# Shaping a minibinder against a Deinococcus globin

The target was a globin from Deinococcus, a member of the helical family best known for binding heme. The sequence used may represent a single domain of the protein.

Target sequence: MTLPLTHPDALFARLGDETLRRVLWAFYARAVQDDQLGPVFTRKLGPFPRGGWPLHIARLEGFWRAVTGGPSAYRGQPGPAHADLGIGAAHFDRWLTLWEETLREHLGPAEAQALLTLAGRMRVNLERHARPFPPPTQETP

The binder was a 75-residue minibinder that met the target with two helices and the loop between them.

Starting design: NNPGLTLEQYPTRIKELIYDLVFMIKIYKRNKKITEKSGDPRDYKNLKFMKEAIKEIYDDILEVTEEYIEALEAQ

Predicted starting complex, target first:
């Protein structure tokens, strides 16, 4: 049985690693220029594209491979990672806006809509883990 | 590095860095194979940044391990 192109479990076969990696790098290059998101990301990860950025993007490559039906050993949790950045609900709205812009630049309409829909469904989970500006030096084992 | 680590937190921090290192090397190798096939210059630049990040994680492991040894000796 062949799943529809827009089904999450079939989407990776259409996208592939190369496309997914390019979309993620392009998205974060855009996000760091954004007046709202840029300072939050730069504070946590350092100046793009160095410091913590390659690890962060590699984790999200694994995450997006998994949610689009590809093989993945996803080891991070995007919700807790964004909570450590001090991201609130308004930042998630801006994140989704920039995500959509990036997707439409790199993908056909069906693929772009599918990934945008997936991100929208994950927003509730990301917000559940978000916190008001935690202390910057706090760590948990 | 966070200088506020308690003595009990050092092993967990070192373990986290090792997992990050192993994960990054695995992803780097995969992305290198893909990039050599595609030939896209943007992908080669991203590989360079990944390689630099791997070196930084390795250095962090050494630094945190030295801090742990010093903290143990200060007991």
């Amino acid at each position: 049985m062949t799943l529809p192109l827009t089904h999450p479990d079939a989407l990776f076969a259409r996208l592939g690693d190369e496309t997914l990696r390019r979309v993620l790098w392009a998205f974060y290059a855009r996000a760091v220029q954004d007046d709202q998101l840029g300072p939050v990301f730069t504070r946590k990860l350092g100046p793009f594209p160095r410091g913590g950025w390659p690890l962060h993007i590699a984790r999200l490559e694994g995450f997006w491979r998994a949610v689009t039906g590809g093989p993945s050993a996803y080891r991070g949790q995007p919700g807790p990672a964004h909570a450590d950045l001090g991201i609130g609900a308004a930042h998630f709205d801006r994140w989704l806006t920039l995500w959509e812009e990036t997707l439409r630049e790199h993908l056909g309409p069906a693929e772009a809509q599918a990934l945008l829909t997936l991100a929208g469904r994950m927003r509730v989970n990301l917000e559940r883990h978000a916190r008001p500006f935690p202390p910057p030096t706090q760590e948990t084992p | 590095n966070n200088p506020g680590l308690t003595l009990e937190q050092y092993p967990t921090r070192i373990k986290e860095l090792i997992y990050d290192l192993v994960f990054m090397i695995k992803i780097y190798k995969r992305n290198k194979k893909i990039t050599e096939k595609s030939g896209d210059p943007r992908d080669y630049k991203n590989l360079k940044f990944m390689k630099e990040a791997i070196k930084e994680i390795y250095d962090d492991i050494l630094e945190v391990t030295e801090e742990y040894i010093e903290a143990l000796e200060a007991q």

The site on the globin combined a highly charged helical face (D17, E18, R21, R22, E61 and R65) with a more nonpolar stretch (W25, P54, L55 and A58), bordered by R59 and a loop carrying P49 and R50. All structures and outcomes here were computed, and none was tested by experiment. In each round a script mutated the current lead, initially the starting design, and the variant was compared with that lead.

## Round 1: R30D and D43E

R30D in the binder's first helix and D43E in its second together reduced predicted binding. Binder R30 had formed a salt bridge with target E61 and packed on R65 despite their shared charge, while binder D43 had paired with target R21 and R22. The variant had no reliable pose, so its contacts could not be read. An acid facing target E61 was a plausible liability, but the longer glutamate at binder position 43 may also have contributed.

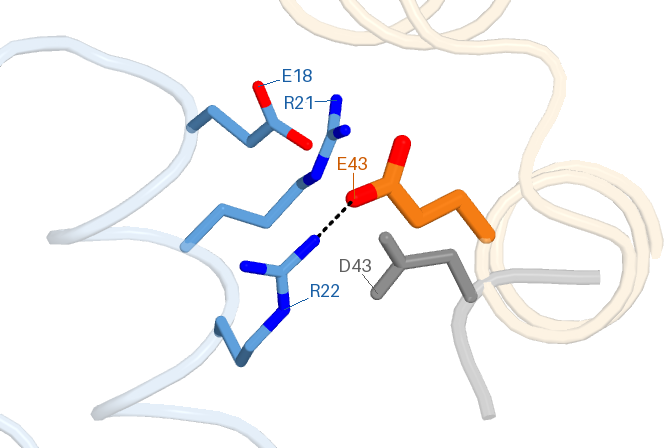
Binder D43E near target E18, R21 and R22, with the old side chain in gray, the new one in orange and target residues in blue. In every panel, a dashed line is a polar contact in that particular model; the discussion ignores those that don't recur across predictions.

## Round 2: D20E and I34F

Predicted affinity was lower with D20E and I34F, both in the first helix. Binder D20 had rested on target L55 and formed a salt bridge with R59, and binder I34 had packed against target D17 and E18. Again the complex could not be modelled with confidence. Both mutations kept the chemical character but added size, so crowding was a possible cause.

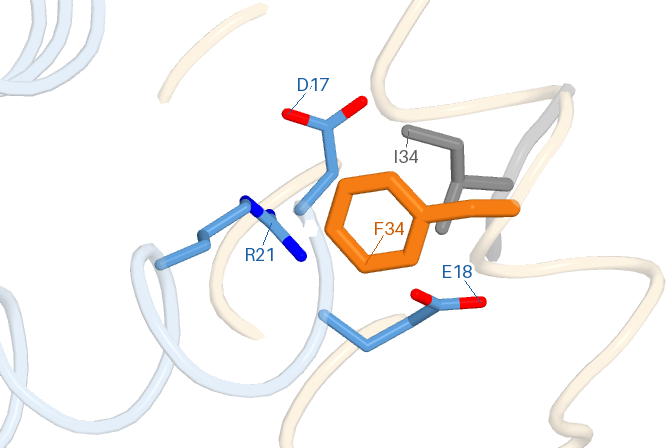
Binder I34F beside target D17, E18 and R21.

## Round 3: D20Y and R30D

The predicted effect of combining D20Y with R30D was negative. Tyrosine could not replace binder D20's charge pairing with target R59, and aspartate reversed the charge that binder R30 had offered to target E61. The placement of this variant was uncertain, so the loss of those salt bridges remained an inferred explanation.

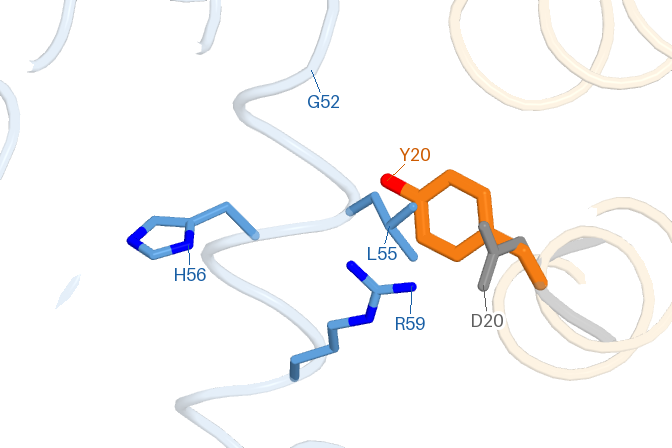
Binder D20Y laid onto the earlier design's pose, with target G52, L55, H56 and R59.

## Round 4: N46Q and F49Y

N46Q and F49Y, in the second helix, improved predicted binding. Binder Q46 packed on target W25, as the asparagine had. Binder F49 had lain against target P49 and R50, whereas the tyrosine lay against target W25 and P49. Nonpolar contact with the tryptophan may have helped, as may glutamine's extra reach, but their contributions could not be separated. This variant became the current lead.

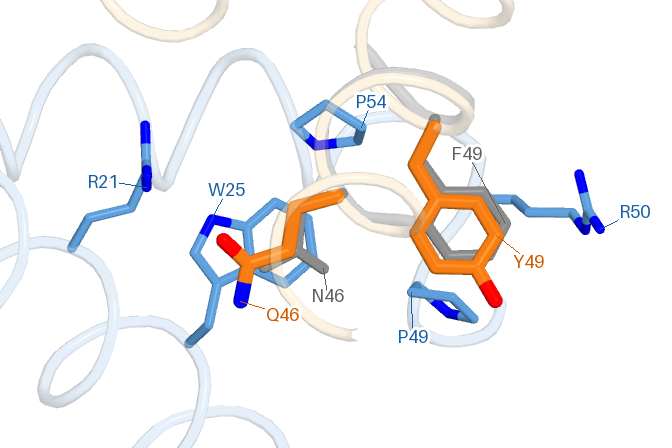
Binder N46Q and F49Y among target R21, W25, P49, R50 and P54.

## Round 5: R30K and E52R

With R30K and E52R, predicted affinity was lower. Binder K30 formed a salt bridge with target D17 instead of E61 and remained near the positive R65. In the second helix, binder E52 had paired with target R50, and arginine turned that attraction into an encounter between like charges. This was the more obvious chemical cost, although lysine may also have been a poor substitute for arginine.

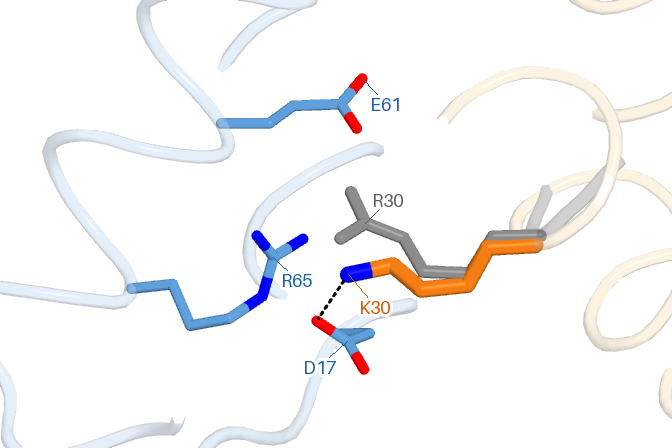
Binder R30K with target D17, E61 and R65.

## Round 6: E52K and A53I

E52K with A53I had a strongly negative predicted effect. Lysine removed the acidic partner of target R50, and isoleucine put a branched side chain where the small binder A53 had touched target P54. Repulsion and crowding were both reasonable suspicions, but there was no dependable pose in which to check them.

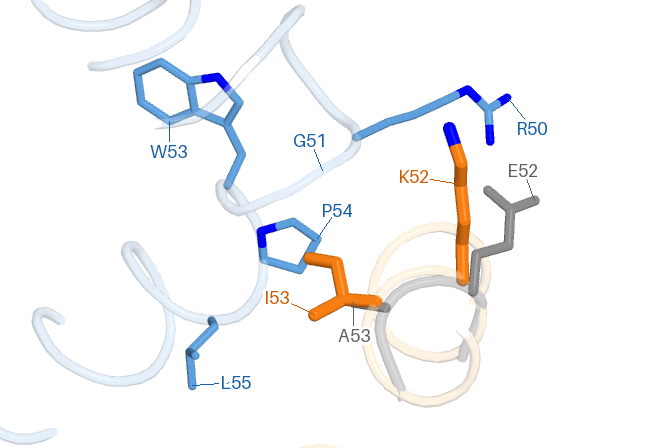
Binder E52K and A53I laid onto the earlier design's pose, with target R50, G51, W53, P54 and L55.

## Round 7: D20V and D40Y

Predicted binding was greatly reduced by D20V together with the loop mutation D40Y. Binder D20 had paired with target R59, and binder D40 with target R22. Neutral side chains could keep neither salt bridge, which may be why the model found no convincing way to seat the binder.

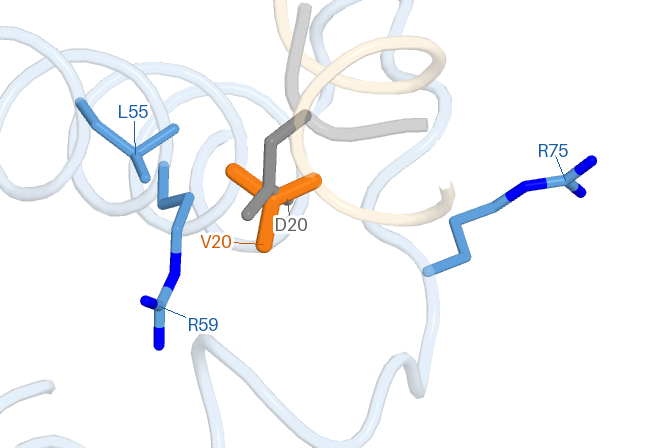
Binder D20V near target L55, R59 and R75.

## Round 8: F23W and I34V

The first-helix pair F23W and I34V lowered predicted affinity. Binder F23 had packed across target L55, A58 and R59. Tryptophan kept A58 and hydrogen-bonded to its backbone, but traded the other contacts for target G62 and Y74. The smaller binder V34 retained target E18 and lost D17.

Elsewhere, hydrogen bonds from binder T35 to target R21 and from binder S38 to target E18 disappeared, as did binder Y49's contact with target W25. The new contacts apparently did not make up for a disturbed fit across the site.

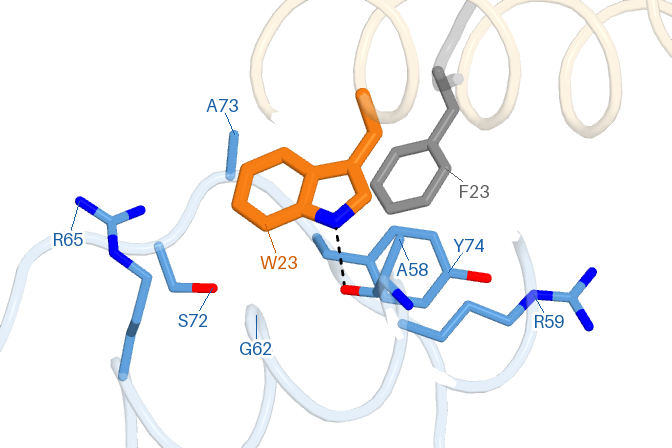
Binder F23W with target A58, R59, G62, R65, S72, A73 and Y74.

## Round 9: N31Q and Y49F

N31Q and the reversion Y49F gave much lower predicted affinity. In the first helix, binder N31 had hydrogen-bonded to target E61 and made packing and backbone hydrogen-bond contacts with R21. Binder Y49 had covered target W25 and P49. No trustworthy pose emerged. Since the starting design had accommodated phenylalanine, suspicion fell on the longer, more flexible glutamine at position 31, though this round did not isolate it.

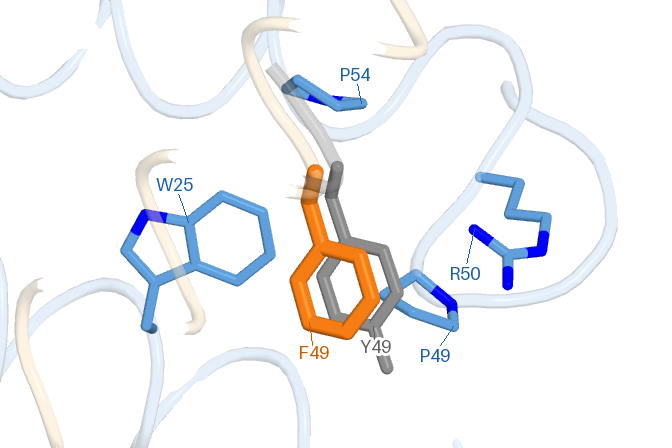
Binder Y49F beside target W25, P49, R50 and P54.

## Round 10: R30N and E52F

For R30N and E52F, the predicted effect was strongly negative. The short binder N30 only grazed target D17 and R65, and the salt bridge to E61 was gone. Binder F52 packed on target R50 but could not pair with its charge as glutamate had. Packing alone seemed a poor exchange for these electrostatic contacts.

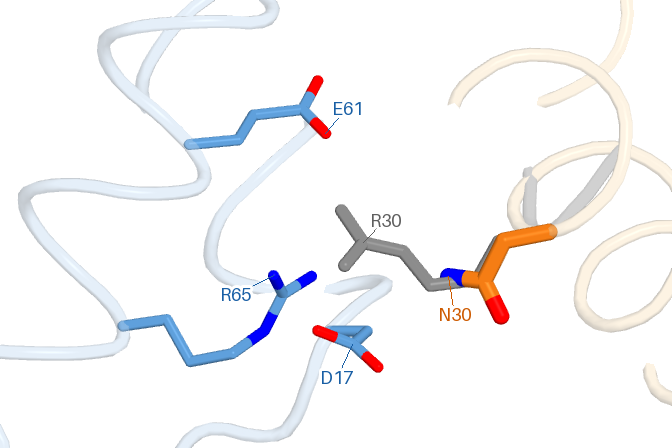
Binder R30N near target D17, E61 and R65.

## Round 11: I27T and D43F

Predicted affinity was higher with I27T and D43F. In the first helix, binder T27 kept the isoleucine's contact with target A58. Binder D43 had formed salt bridges with target R21 and R22 but had also sat close to the acidic E18, and phenylalanine packed against all of them. An aromatic ring can lie along the aliphatic parts of such side chains without repelling the glutamate, which may explain the gain, although T27 could have shared in it.

Binder R30 also switched from target E61 to D17, and binder D40 lost its salt bridge to target R22. Both mutations were carried into the current lead.

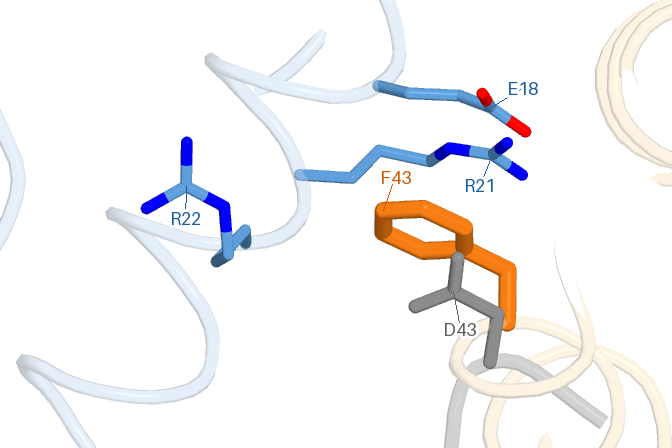
Binder D43F against target E18, R21 and R22.

## Round 12: D20W and F23I

D20W and F23I sharply reduced predicted binding. Binder W20 still packed on target L55 but had no salt bridge to R59, while binder I23 kept target A58 and R59 and lost L55. Among other shifts, binder Y19 gained a hydrogen bond to the backbone of target R75 and binder S38 lost its bond to target E18. The likeliest reading was that this patch preferred its original pairing of a small acid and a phenyl ring.

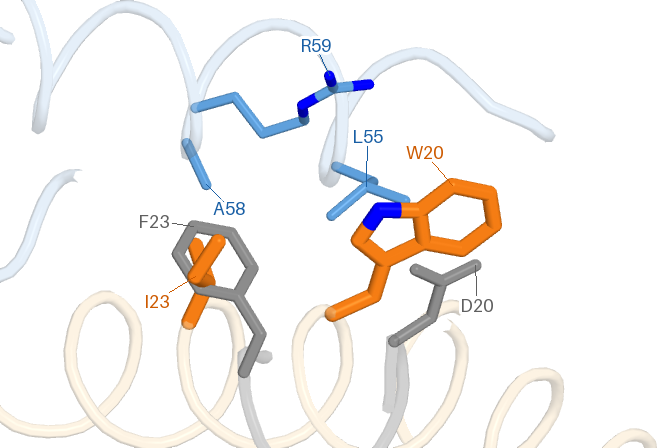
Binder D20W and F23I with target L55, A58 and R59.

## Round 13: Y19D and R30L

The variant carrying Y19D and R30L had lower predicted affinity. Binder position 19, in the first helix, made no persistent target contact as either residue. Binder L30 gave up the arginine's salt bridge to target D17 and merely brushed D17 and R65. That loss probably outweighed a new hydrogen bond from binder Q46 to target R21, though an indirect effect of Y19D was possible.

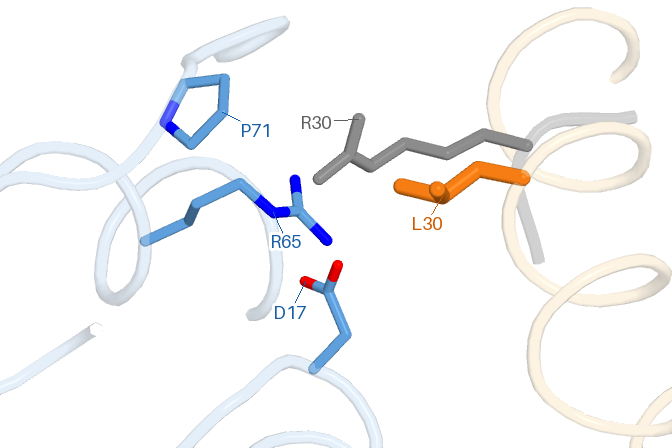
Binder R30L near target D17, R65 and P71.

## Round 14: R30A and N31M

Predicted binding fell steeply with R30A and N31M. Alanine left binder position 30 without a lasting target contact. Binder M31 still packed on target R21, now joined by binder Q46, but lost the asparagine's hydrogen bond to target E61. Stripping polar partners from both target D17 and E61 was a likely cause.

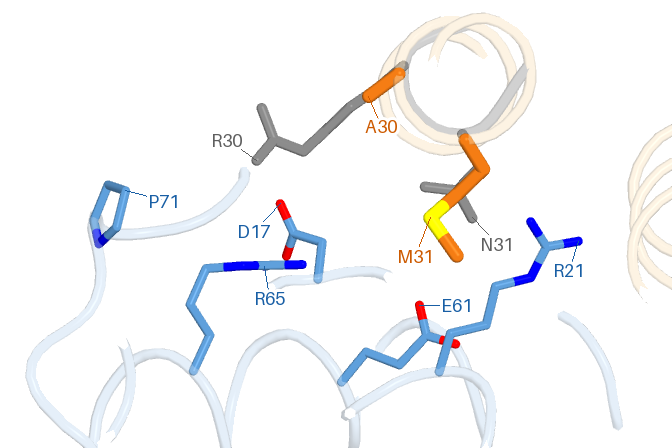
Binder R30A and N31M with target D17, R21, E61, R65 and P71.

## Round 15: N31S and I34T

N31S with I34T had a negative predicted effect. Binder S31 packed on target R21 and hydrogen-bonded to it, but no longer bonded to E61. Binder T34 only skimmed target E18 and R21, where isoleucine had packed on D17 and E18. Binder R30 added packing on target D17, yet the smaller side chains seemed to leave this area underfilled.

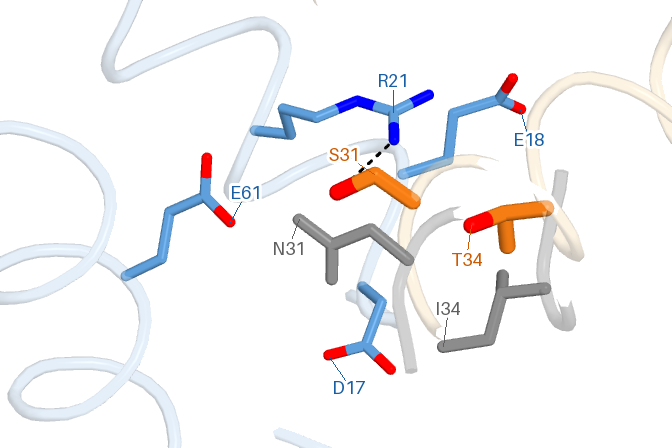
Binder N31S and I34T with target D17, E18, R21 and E61.

## Round 16: N31H and R42E

Predicted binding was improved by N31H and R42E. Binder H31 packed on and hydrogen-bonded to both target R21 and E61, with a backbone hydrogen bond to R21 as well. A rigid ring able to donate and accept hydrogen bonds plausibly bridged these opposite charges better than the other residues tried. In the second helix, binder E42 made no stable contact, but it removed a positive charge from beside target R22. Either mutation could have helped.

Salt bridges returned between binder R30 and target E61 and between binder D40 and target R22, while binder S38 lost target E18 and binder Y49 lost target W25. Both mutations were kept.

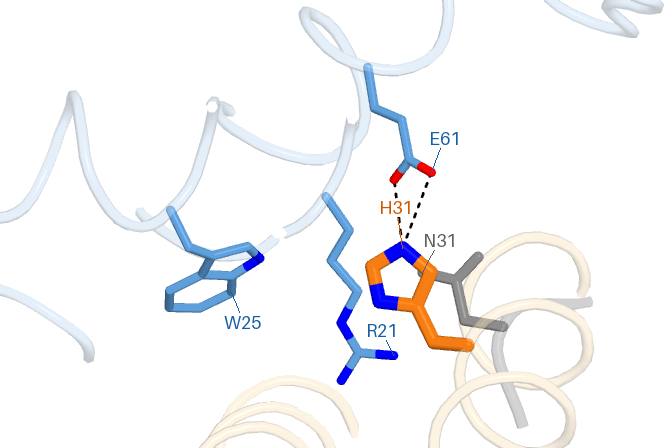
Binder N31H with target R21, W25 and E61.

## The final design

The round 16 variant was the best overall, carrying I27T, N31H, R42E, D43F, N46Q and F49Y. Its predicted affinity was much higher than that of the starting design, and its interface was modelled with confidence.

Final sequence: NNPGLTLEQYPTRIKELIYDLVFMIKTYKRHKKITEKSGDPEFYKQLKYMKEAIKEIYDDILEVTEEYIEALEAQ

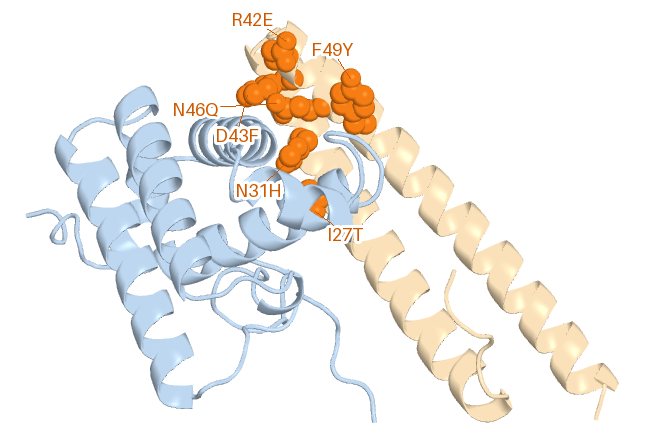
The final complex, with the target in pale blue, the binder in pale orange and side chains that differ from the start as orange spheres.

## What this target wants from a binder

Because mutations came in pairs, these preferences were inferred from patterns across rounds. On the binder's first helix, the predictions favored a short acid at 20 for target R59, with F23, the untested M24 and threonine at 27 covering target P54, L55 and A58. They also favored arginine at 30 for target E61 or D17, histidine at 31 between target R21 and E61, and isoleucine at 34 against target D17 and E18.

In the binder's loop and second helix, the favored arrangement had an acid at 40 and a phenyl ring at 43 facing target R22, with that ring also covering E18 and R21. Binder Q46 met target R21 and W25, and binder Y49 lay on target P49 and R50. An acid at binder position 52 paired with target R50, and a small residue at 53 met target P54.

The predictions argued against replacing binder D20, R30 or E52, resizing binder F23 or I34, losing the hydrogen bond from binder position 31 to target E61, and placing positive charge at binder positions 42 or 52. Salt bridges were not all equally worth keeping: at binder position 43, where the target presented both charges together, the favored design used aromatic packing instead.